Single changes in a nanobody modelled against a Persicobacter DUF721 domain-containing protein

Target sequence: MRYKKPYEPGLRRKKDTSSVNESFAEYLKEFRLKDKYQATQVVSSWPELMGQAINSRTDKIFLNEGILYVKLNSSAMRQELAIAKQRVLEILWERFPKEIVYDVRFM

Starting nanobody sequence: QVQLVESGGGLVQAGGSLRLSCAASGITDSIAYYGWYRQAPGKERELVAGIFLETGLTYYADSVKGRFTISRDNAKNTVYLQMNSLKPEDTAVYYCAALTDDSPDKRYWGQGTQVTVSS

Predicted starting complex, target first:
Amino acid sequence: MRYKKPYEPGLRRKKDTSSVNESFAEYLKEFRLKDKYQATQVVSSWPELMGQAINSRTDKIFLNEGILYVKLNSSAMRQELAIAKQRVLEILWERFPKEIVYDVRFM
Amino acid sequence: QVQLVESGGGLVQAGGSLRLSCAASGITDSIAYYGWYRQAPGKERELVAGIFLETGLTYYADSVKGRFTISRDNAKNTVYLQMNSLKPEDTAVYYCAALTDDSPDKRYWGQGTQVTVSS
């Protein structure tokens, strides 16, 4: 008994299903690329939005699941920015939807 | 290094106004941020208002929001705190602080100026 023989007509059906799955996968891939592009734009906009003084103190910055993480090499600057967190979010929201970046955390 | 000198403090009746000034000298091109702090007797020093110079981003403590305004003179190395509708609870020594690019973990402090608000 050949495993694939009972599904030889299913090959056509599986091929049709695979074509639908391929179109859906291509749609998801495009959506994921667009989402990654927007996340990259948030990160790359940090220097122009916050200025050189803050950017030069930024060791690491990345966006993960809507939260912008900013590691600073100055504990004093981190403290001041953390206090001003809402103002930083307001600046970000002038350029980006809240769905893309809804929070910022200084560490 | 940076030196900060506050001025403009004094005695004022409740409801009145004062304008504090903080003049910076030394290597002032490196200043990135000014903060106004205050410390009342028996209390910890607290941030009242702050300004990031390159972007103009400002912060105000909830207790002073709408009454106090921080600003700077672009041509002078001077930051101001306009204090309106003053309350006895605003009585404190007010300090100017600065953060610089060349000493990122150090705040430079002025000597402070007394603000006293009488009932």

The site was mostly helical, spanning target residues Leu49 to Arg57 and Asn73 to Ile91, and mixed hydrophobic side chains with charged ones. Residues were numbered sequentially along each chain, without an antibody scheme. All structures and binding changes were computed, not measured. Each mutant was made from, and compared with, the best design so far, called the template.

For Phe52 to Val in the binder's CDR2, the predicted verdict was strongly unfavorable. The phenyl ring had rested against target Ile54 and Leu81, and without it the binder could not be placed reliably. Valine was probably too short to reach this hydrophobic patch.

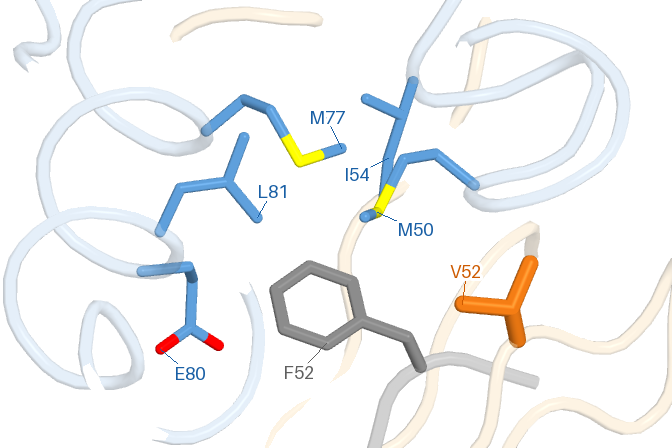
Phe52 to Val near target Ile54 and Leu81, with the old side chain gray, the new one orange and target residues blue. The close-ups each come from a single predicted structure, whose polar contacts are dashed; a bond that most other predictions lack is treated as absent in the text.

With Thr55 to Ile in CDR2, predicted affinity rose sharply. Both residues touched target Met50, but replacing a hydroxyl with hydrocarbon probably suited that nonpolar neighbor better. The gain came although binder Pro104 lost contact with target Arg57. Ile55 entered the template.

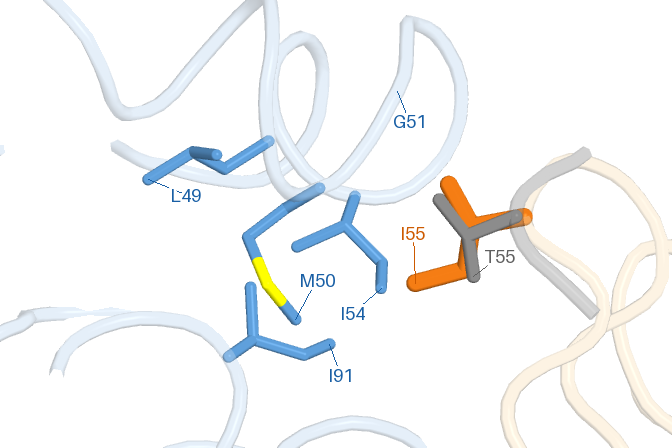
Thr55 to Ile near target Leu49, Met50 and Ile91.

The binder bearing Tyr33 to Trp in CDR1 outperformed the template in the prediction. Tryptophan gave up tyrosine's hydrogen bond to target Glu80 but still lay against that residue, and its broader ring may have covered it better. Trp33 was carried forward alongside Ile55.

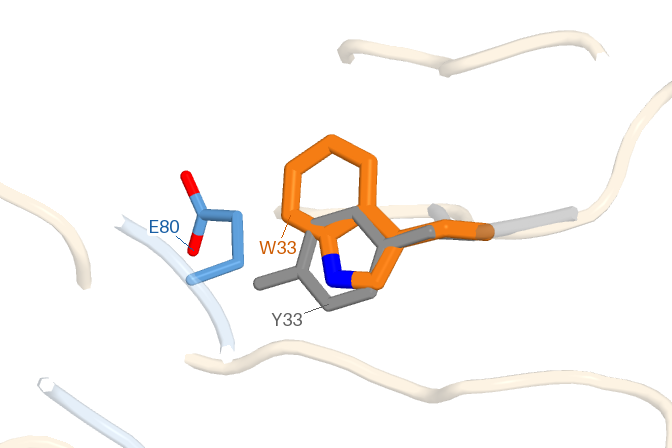
Tyr33 to Trp beside target Glu80.

Changing Phe52 to His gave a much weaker predicted binder. In this template the phenylalanine contacted target Ile54, Glu80 and Leu81, whereas the mutant had no dependable docked position. A smaller, polar ring was apparently a poor match for the largely hydrophobic patch.

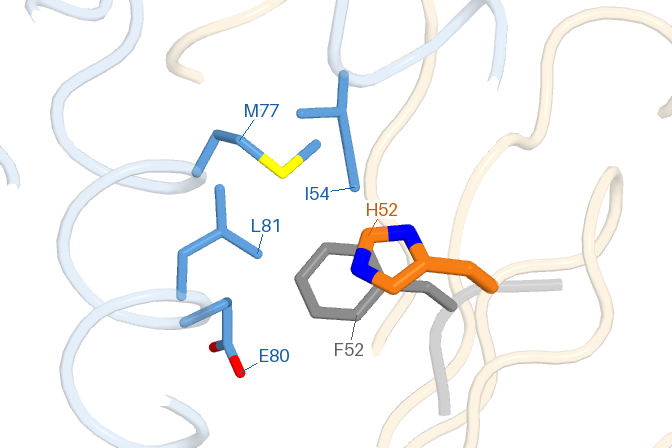
Phe52 to His near target Ile54, Met77, Glu80 and Leu81.

Predicted affinity was essentially unaltered by Asp102 to Glu in CDR3. Aspartate had only grazed target Arg57, and glutamate found no lasting partner, suggesting that this position contributed little. Binder Pro104 also stopped resting on target Ser74. The template kept Asp102.

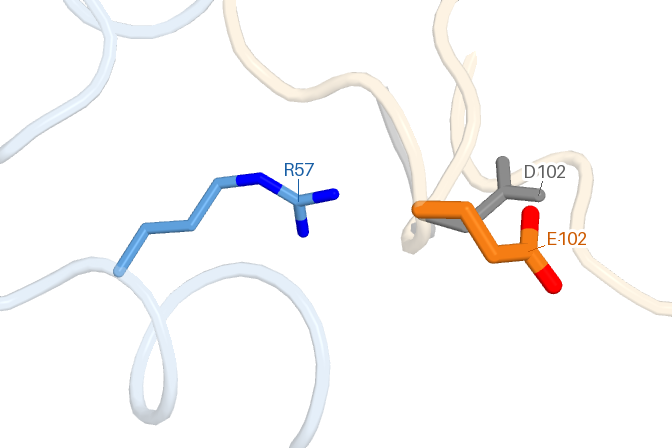
Asp102 to Glu near target Arg57.

The mutant with Thr58 to Tyr in CDR2 was expected to bind less tightly than the template. Both residues hydrogen-bonded to target Arg57's distant helical counterpart, Arg87, through their backbone, and the ring added no interaction. The contacts did not explain the decline.

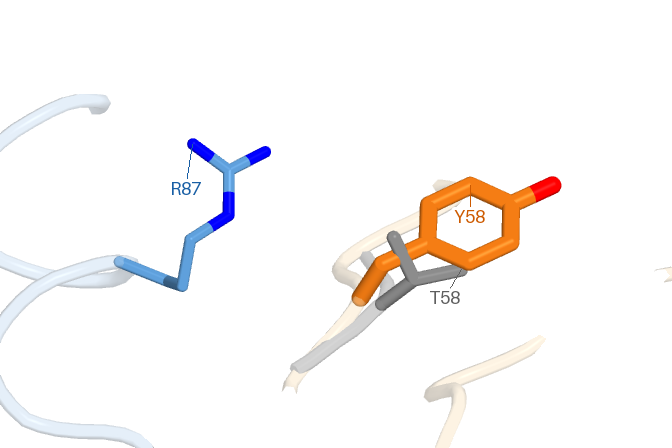
Thr58 to Tyr beside target Arg87.

For Ile55 to Trp, the modelled result was highly unfavorable. Isoleucine had sat against target Met50, while tryptophan left the binder's placement uncertain. The indole was probably too bulky, so hydrophobicity alone did not seem sufficient here.

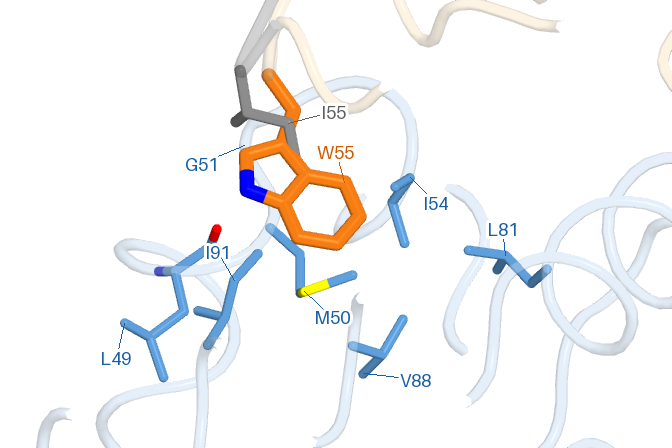
Ile55 to Trp near target Met50, Ile54, Leu81 and Ile91.

With Leu57 to Ile in CDR2, predicted affinity stayed about level. The isomer preserved the contacts with target Arg87 and Ile91, so the branch position appeared to matter little. Binder Pro104 again slipped off target Ser74, and Leu57 was retained.

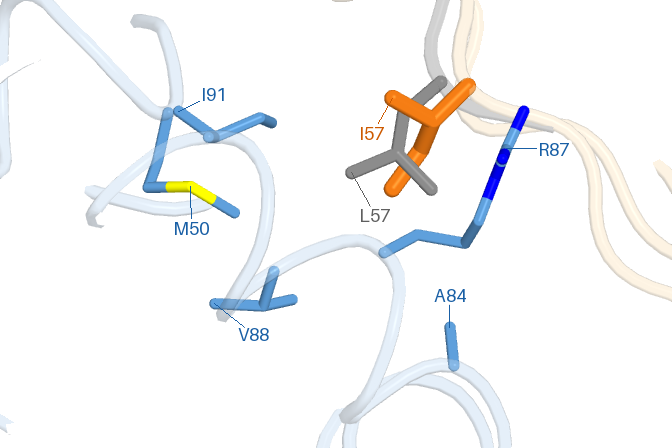
Leu57 to Ile near target Arg87 and Ile91.

The binder bearing Leu57 to Trp fell far below the template in the prediction. The ring kept target Arg87 but exchanged Ile91 for Ile83 and Ala84. Binder Phe52 and Ile55 gained contacts, while binder Leu47, Glu54 and Thr58 lost interactions with target Ile83, Gln52 and Arg87, respectively. The added bulk appeared to shift the binder into a poorer fit.

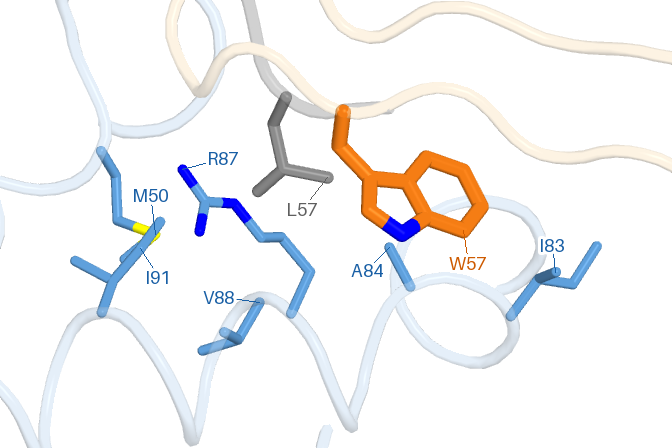
Leu57 to Trp near target Ile83, Ala84, Arg87 and Ile91.

Changing Ile55 to Leu left modelled binding much as it was. Leucine also lay against target Met50, consistent with a preference for a medium-sized aliphatic side chain of either shape. Ile55 stayed in the template.

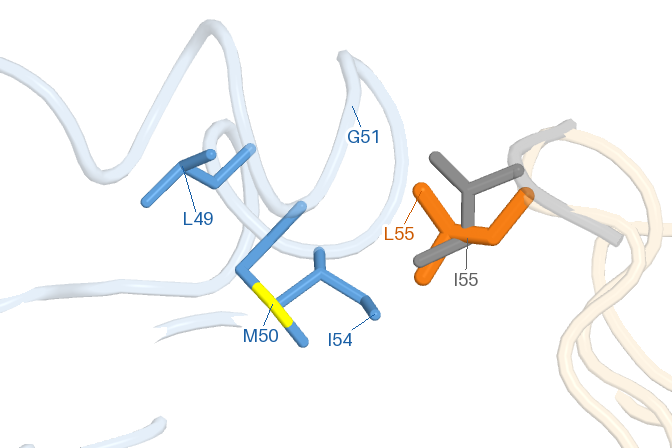
Ile55 to Leu near target Leu49, Met50 and Ile54.

Predicted affinity was severely compromised by Leu57 to Tyr. Like tryptophan, tyrosine left target Ile91 and lay on Ile83, Ala84 and Arg87, here adding a hydrogen bond to the Ile83 backbone. Binder Phe52 and Ile55 again gained contacts, but binder Tyr37 lost its hydrogen bond to target Glu80, and binder Leu47 and Glu54 lost packing. The new interactions seemingly could not offset the disturbance.

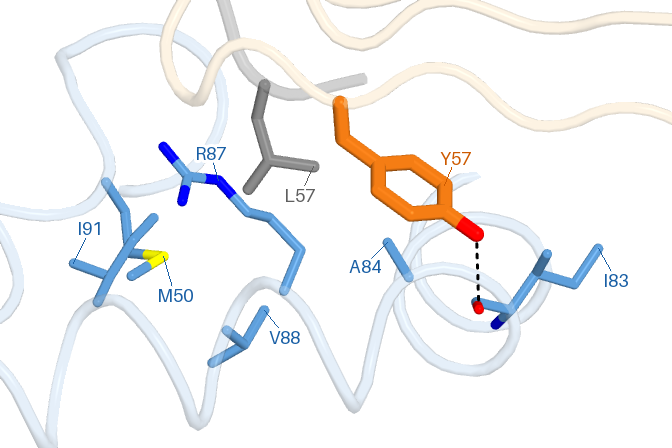
Leu57 to Tyr near target Ile83, Ala84, Arg87 and Ile91.

The mutant with Leu57 to Lys was expected to bind far less tightly. Lysine still touched target Ile91 and formed a salt bridge with target Glu94, but it brought a positive charge close to target Arg87. Repulsion probably outweighed the new ion pair. Binder Phe52 also lost contact with target Glu80.

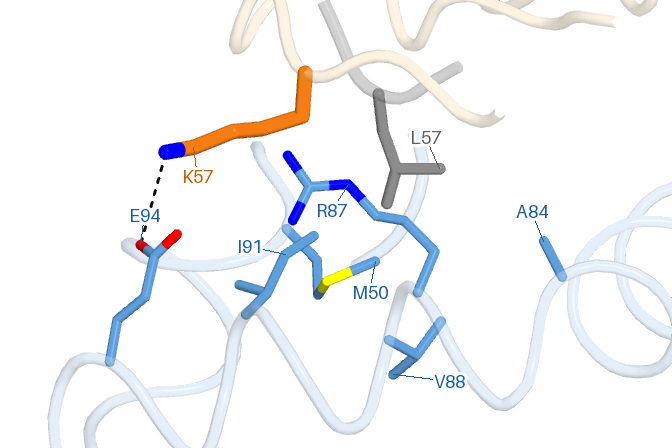
Leu57 to Lys near target Arg87, Ile91 and Glu94.

For Leu57 to Val, the predicted verdict was neutral. Valine kept target Arg87 but no longer reached Ile91, and binder Pro104 left target Ser74. Being compact and uncharged thus seemed more important at this position than touching Ile91. The template was unchanged.

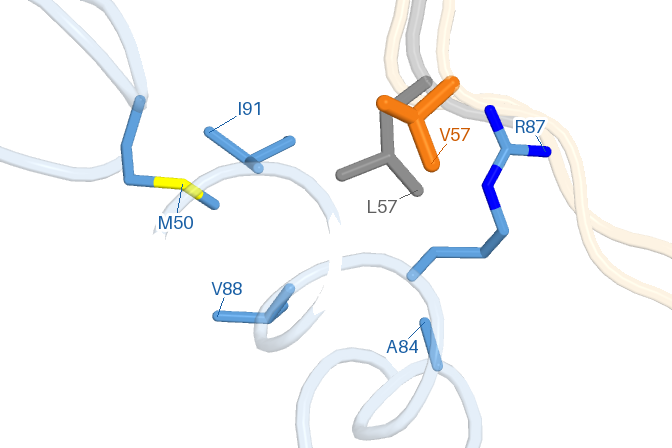
Leu57 to Val near target Arg87 and Ile91.

With Phe52 to Met, predicted affinity dropped steeply. Methionine kept target Glu80 and Leu81 but traded Ile54 for Met77, and binder Pro104 lost target Ser74. Together with the valine and histidine mutants, this suggested a need for phenylalanine's combination of size, flatness and hydrophobicity.

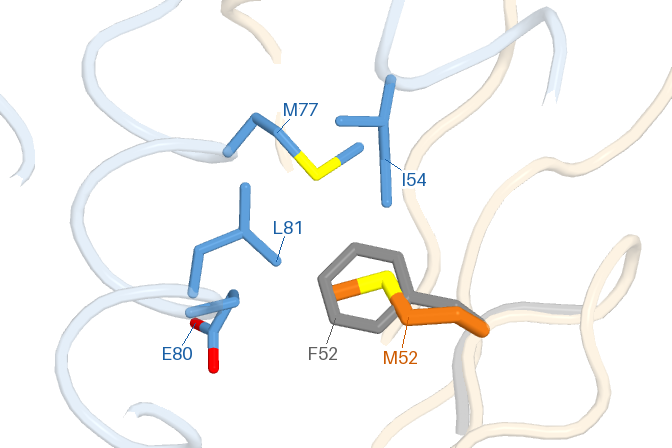
Phe52 to Met near target Ile54, Met77, Glu80 and Leu81.

The binder bearing Leu99 to Asp in CDR3 underperformed the template in the prediction. Leucine had covered target Ala76 and Met77, whereas aspartate merely brushed target Arg57. Binder Phe52 lost target Glu80, and binder Glu54 lost its packing on target Gln52 and its hydrogen bond to target Ala53. A short, charged side chain was probably ill suited to the nonpolar surface.

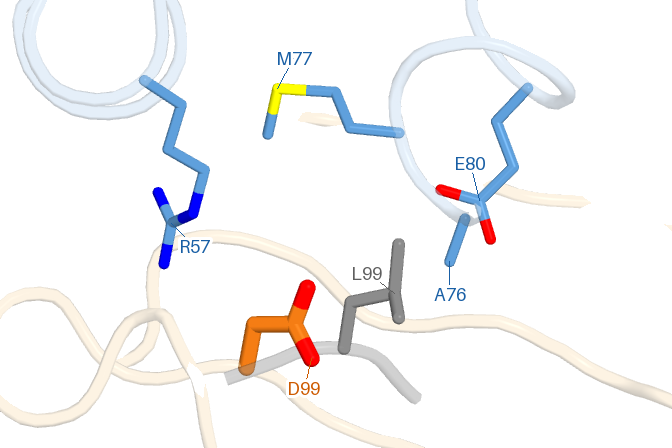
Leu99 to Asp near target Arg57, Ala76 and Met77.

Changing Tyr59 to Arg in CDR2 produced a far weaker modelled binder. In the template, tyrosine hydrogen-bonded to target Glu80 and lay across Glu80, Ile83 and Ala84. Arginine kept only Ile83, forming no salt bridge with the nearby glutamate, and binder Arg107 lost target Ala76. The phenol probably supplied both a flat face and a well-placed hydroxyl.

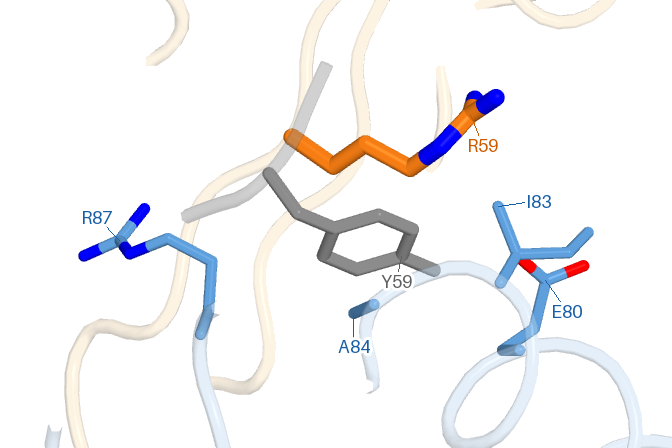
Tyr59 to Arg near target Glu80, Ile83, Ala84 and Arg87.

Predicted affinity was reduced by Asp105 to Phe in CDR3. Aspartate had hydrogen-bonded to the backbone of target Ser75, while phenylalanine only leaned on target Ser74. This polar edge of the site appeared to favor a hydrogen-bond acceptor over a hydrophobic ring.

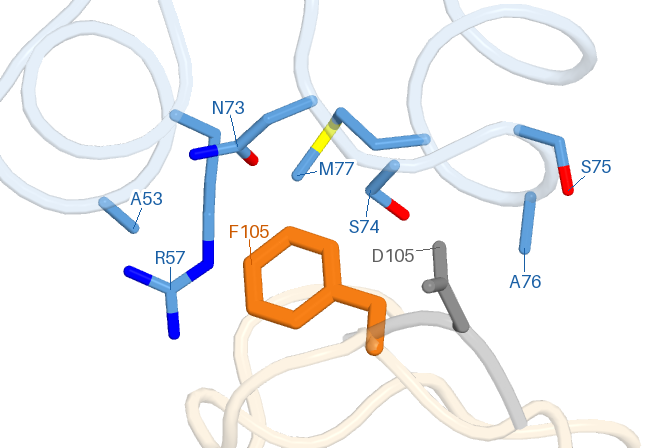
Asp105 to Phe near target Asn73, Ser74 and Ser75.

The mutant with Tyr34 to Met in CDR1 was expected to bind more tightly than the template. Neither residue touched the target consistently, so the contacts offered no explanation, although an indirect effect on the neighboring loops was possible. Met34 was carried forward.

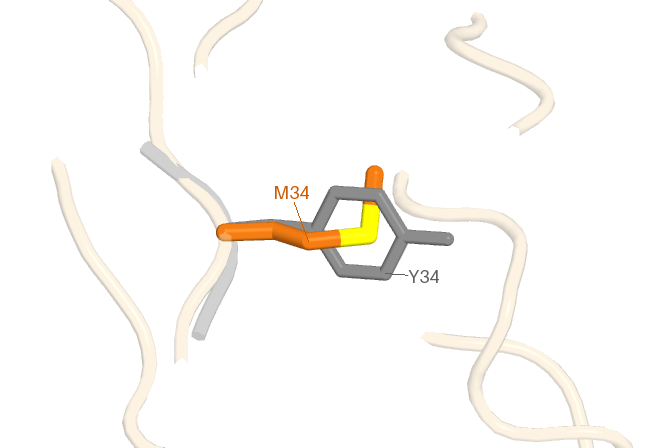
Tyr34 to Met, with no target residue close enough to be drawn.

The best design combined Thr55 to Ile, Tyr33 to Trp and Tyr34 to Met. It had a confidently modelled interface and was predicted to bind far better than the starting nanobody.

Final nanobody sequence: QVQLVESGGGLVQAGGSLRLSCAASGITDSIAWMGWYRQAPGKERELVAGIFLEIGLTYYADSVKGRFTISRDNAKNTVYLQMNSLKPEDTAVYYCAALTDDSPDKRYWGQGTQVTVSS

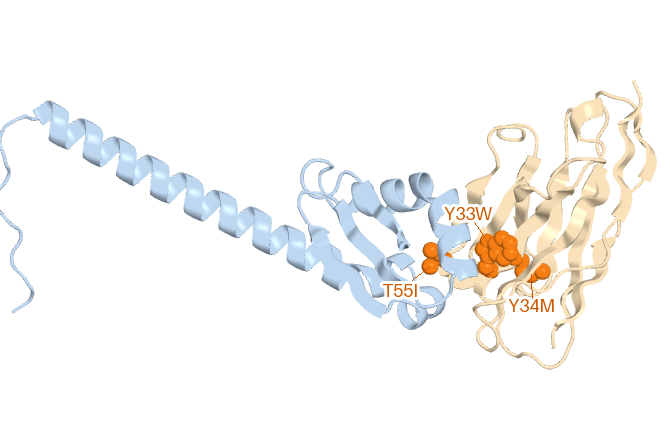
The final complex, with the target pale blue, the binder pale orange and the changed side chains as orange spheres.

In the final model, target Glu80 was a hub, contacted by binder Trp33 and Phe52, hydrogen-bonded by binder Tyr37 and Tyr59, and paired with binder Arg107. Binder Glu54 bonded to the backbone of target Gln52 and Ala53, and binder Asp101 formed a salt bridge with target Arg57. Positions 37, 54, 101 and 107 of the binder were not varied, so their importance remained untested.

Overall, the predictions favored a closely fitted hydrophobic CDR2: phenylalanine at binder position 52 against target Ile54 and Leu81, isoleucine or leucine at 55 against target Met50, leucine, isoleucine or valine at 57 beside target Arg87, and tyrosine at 59 across target Glu80, Ile83 and Ala84. Elsewhere in the binder, they favored tryptophan at 33, methionine at 34, leucine at 99 over target Ala76 and Met77, and aspartate at 105 by target Ser75. They weighed against large rings at 55, 57, 58 and 105, smaller or flexible replacements at 52, positive charge at 57 and 59, and negative charge at 99.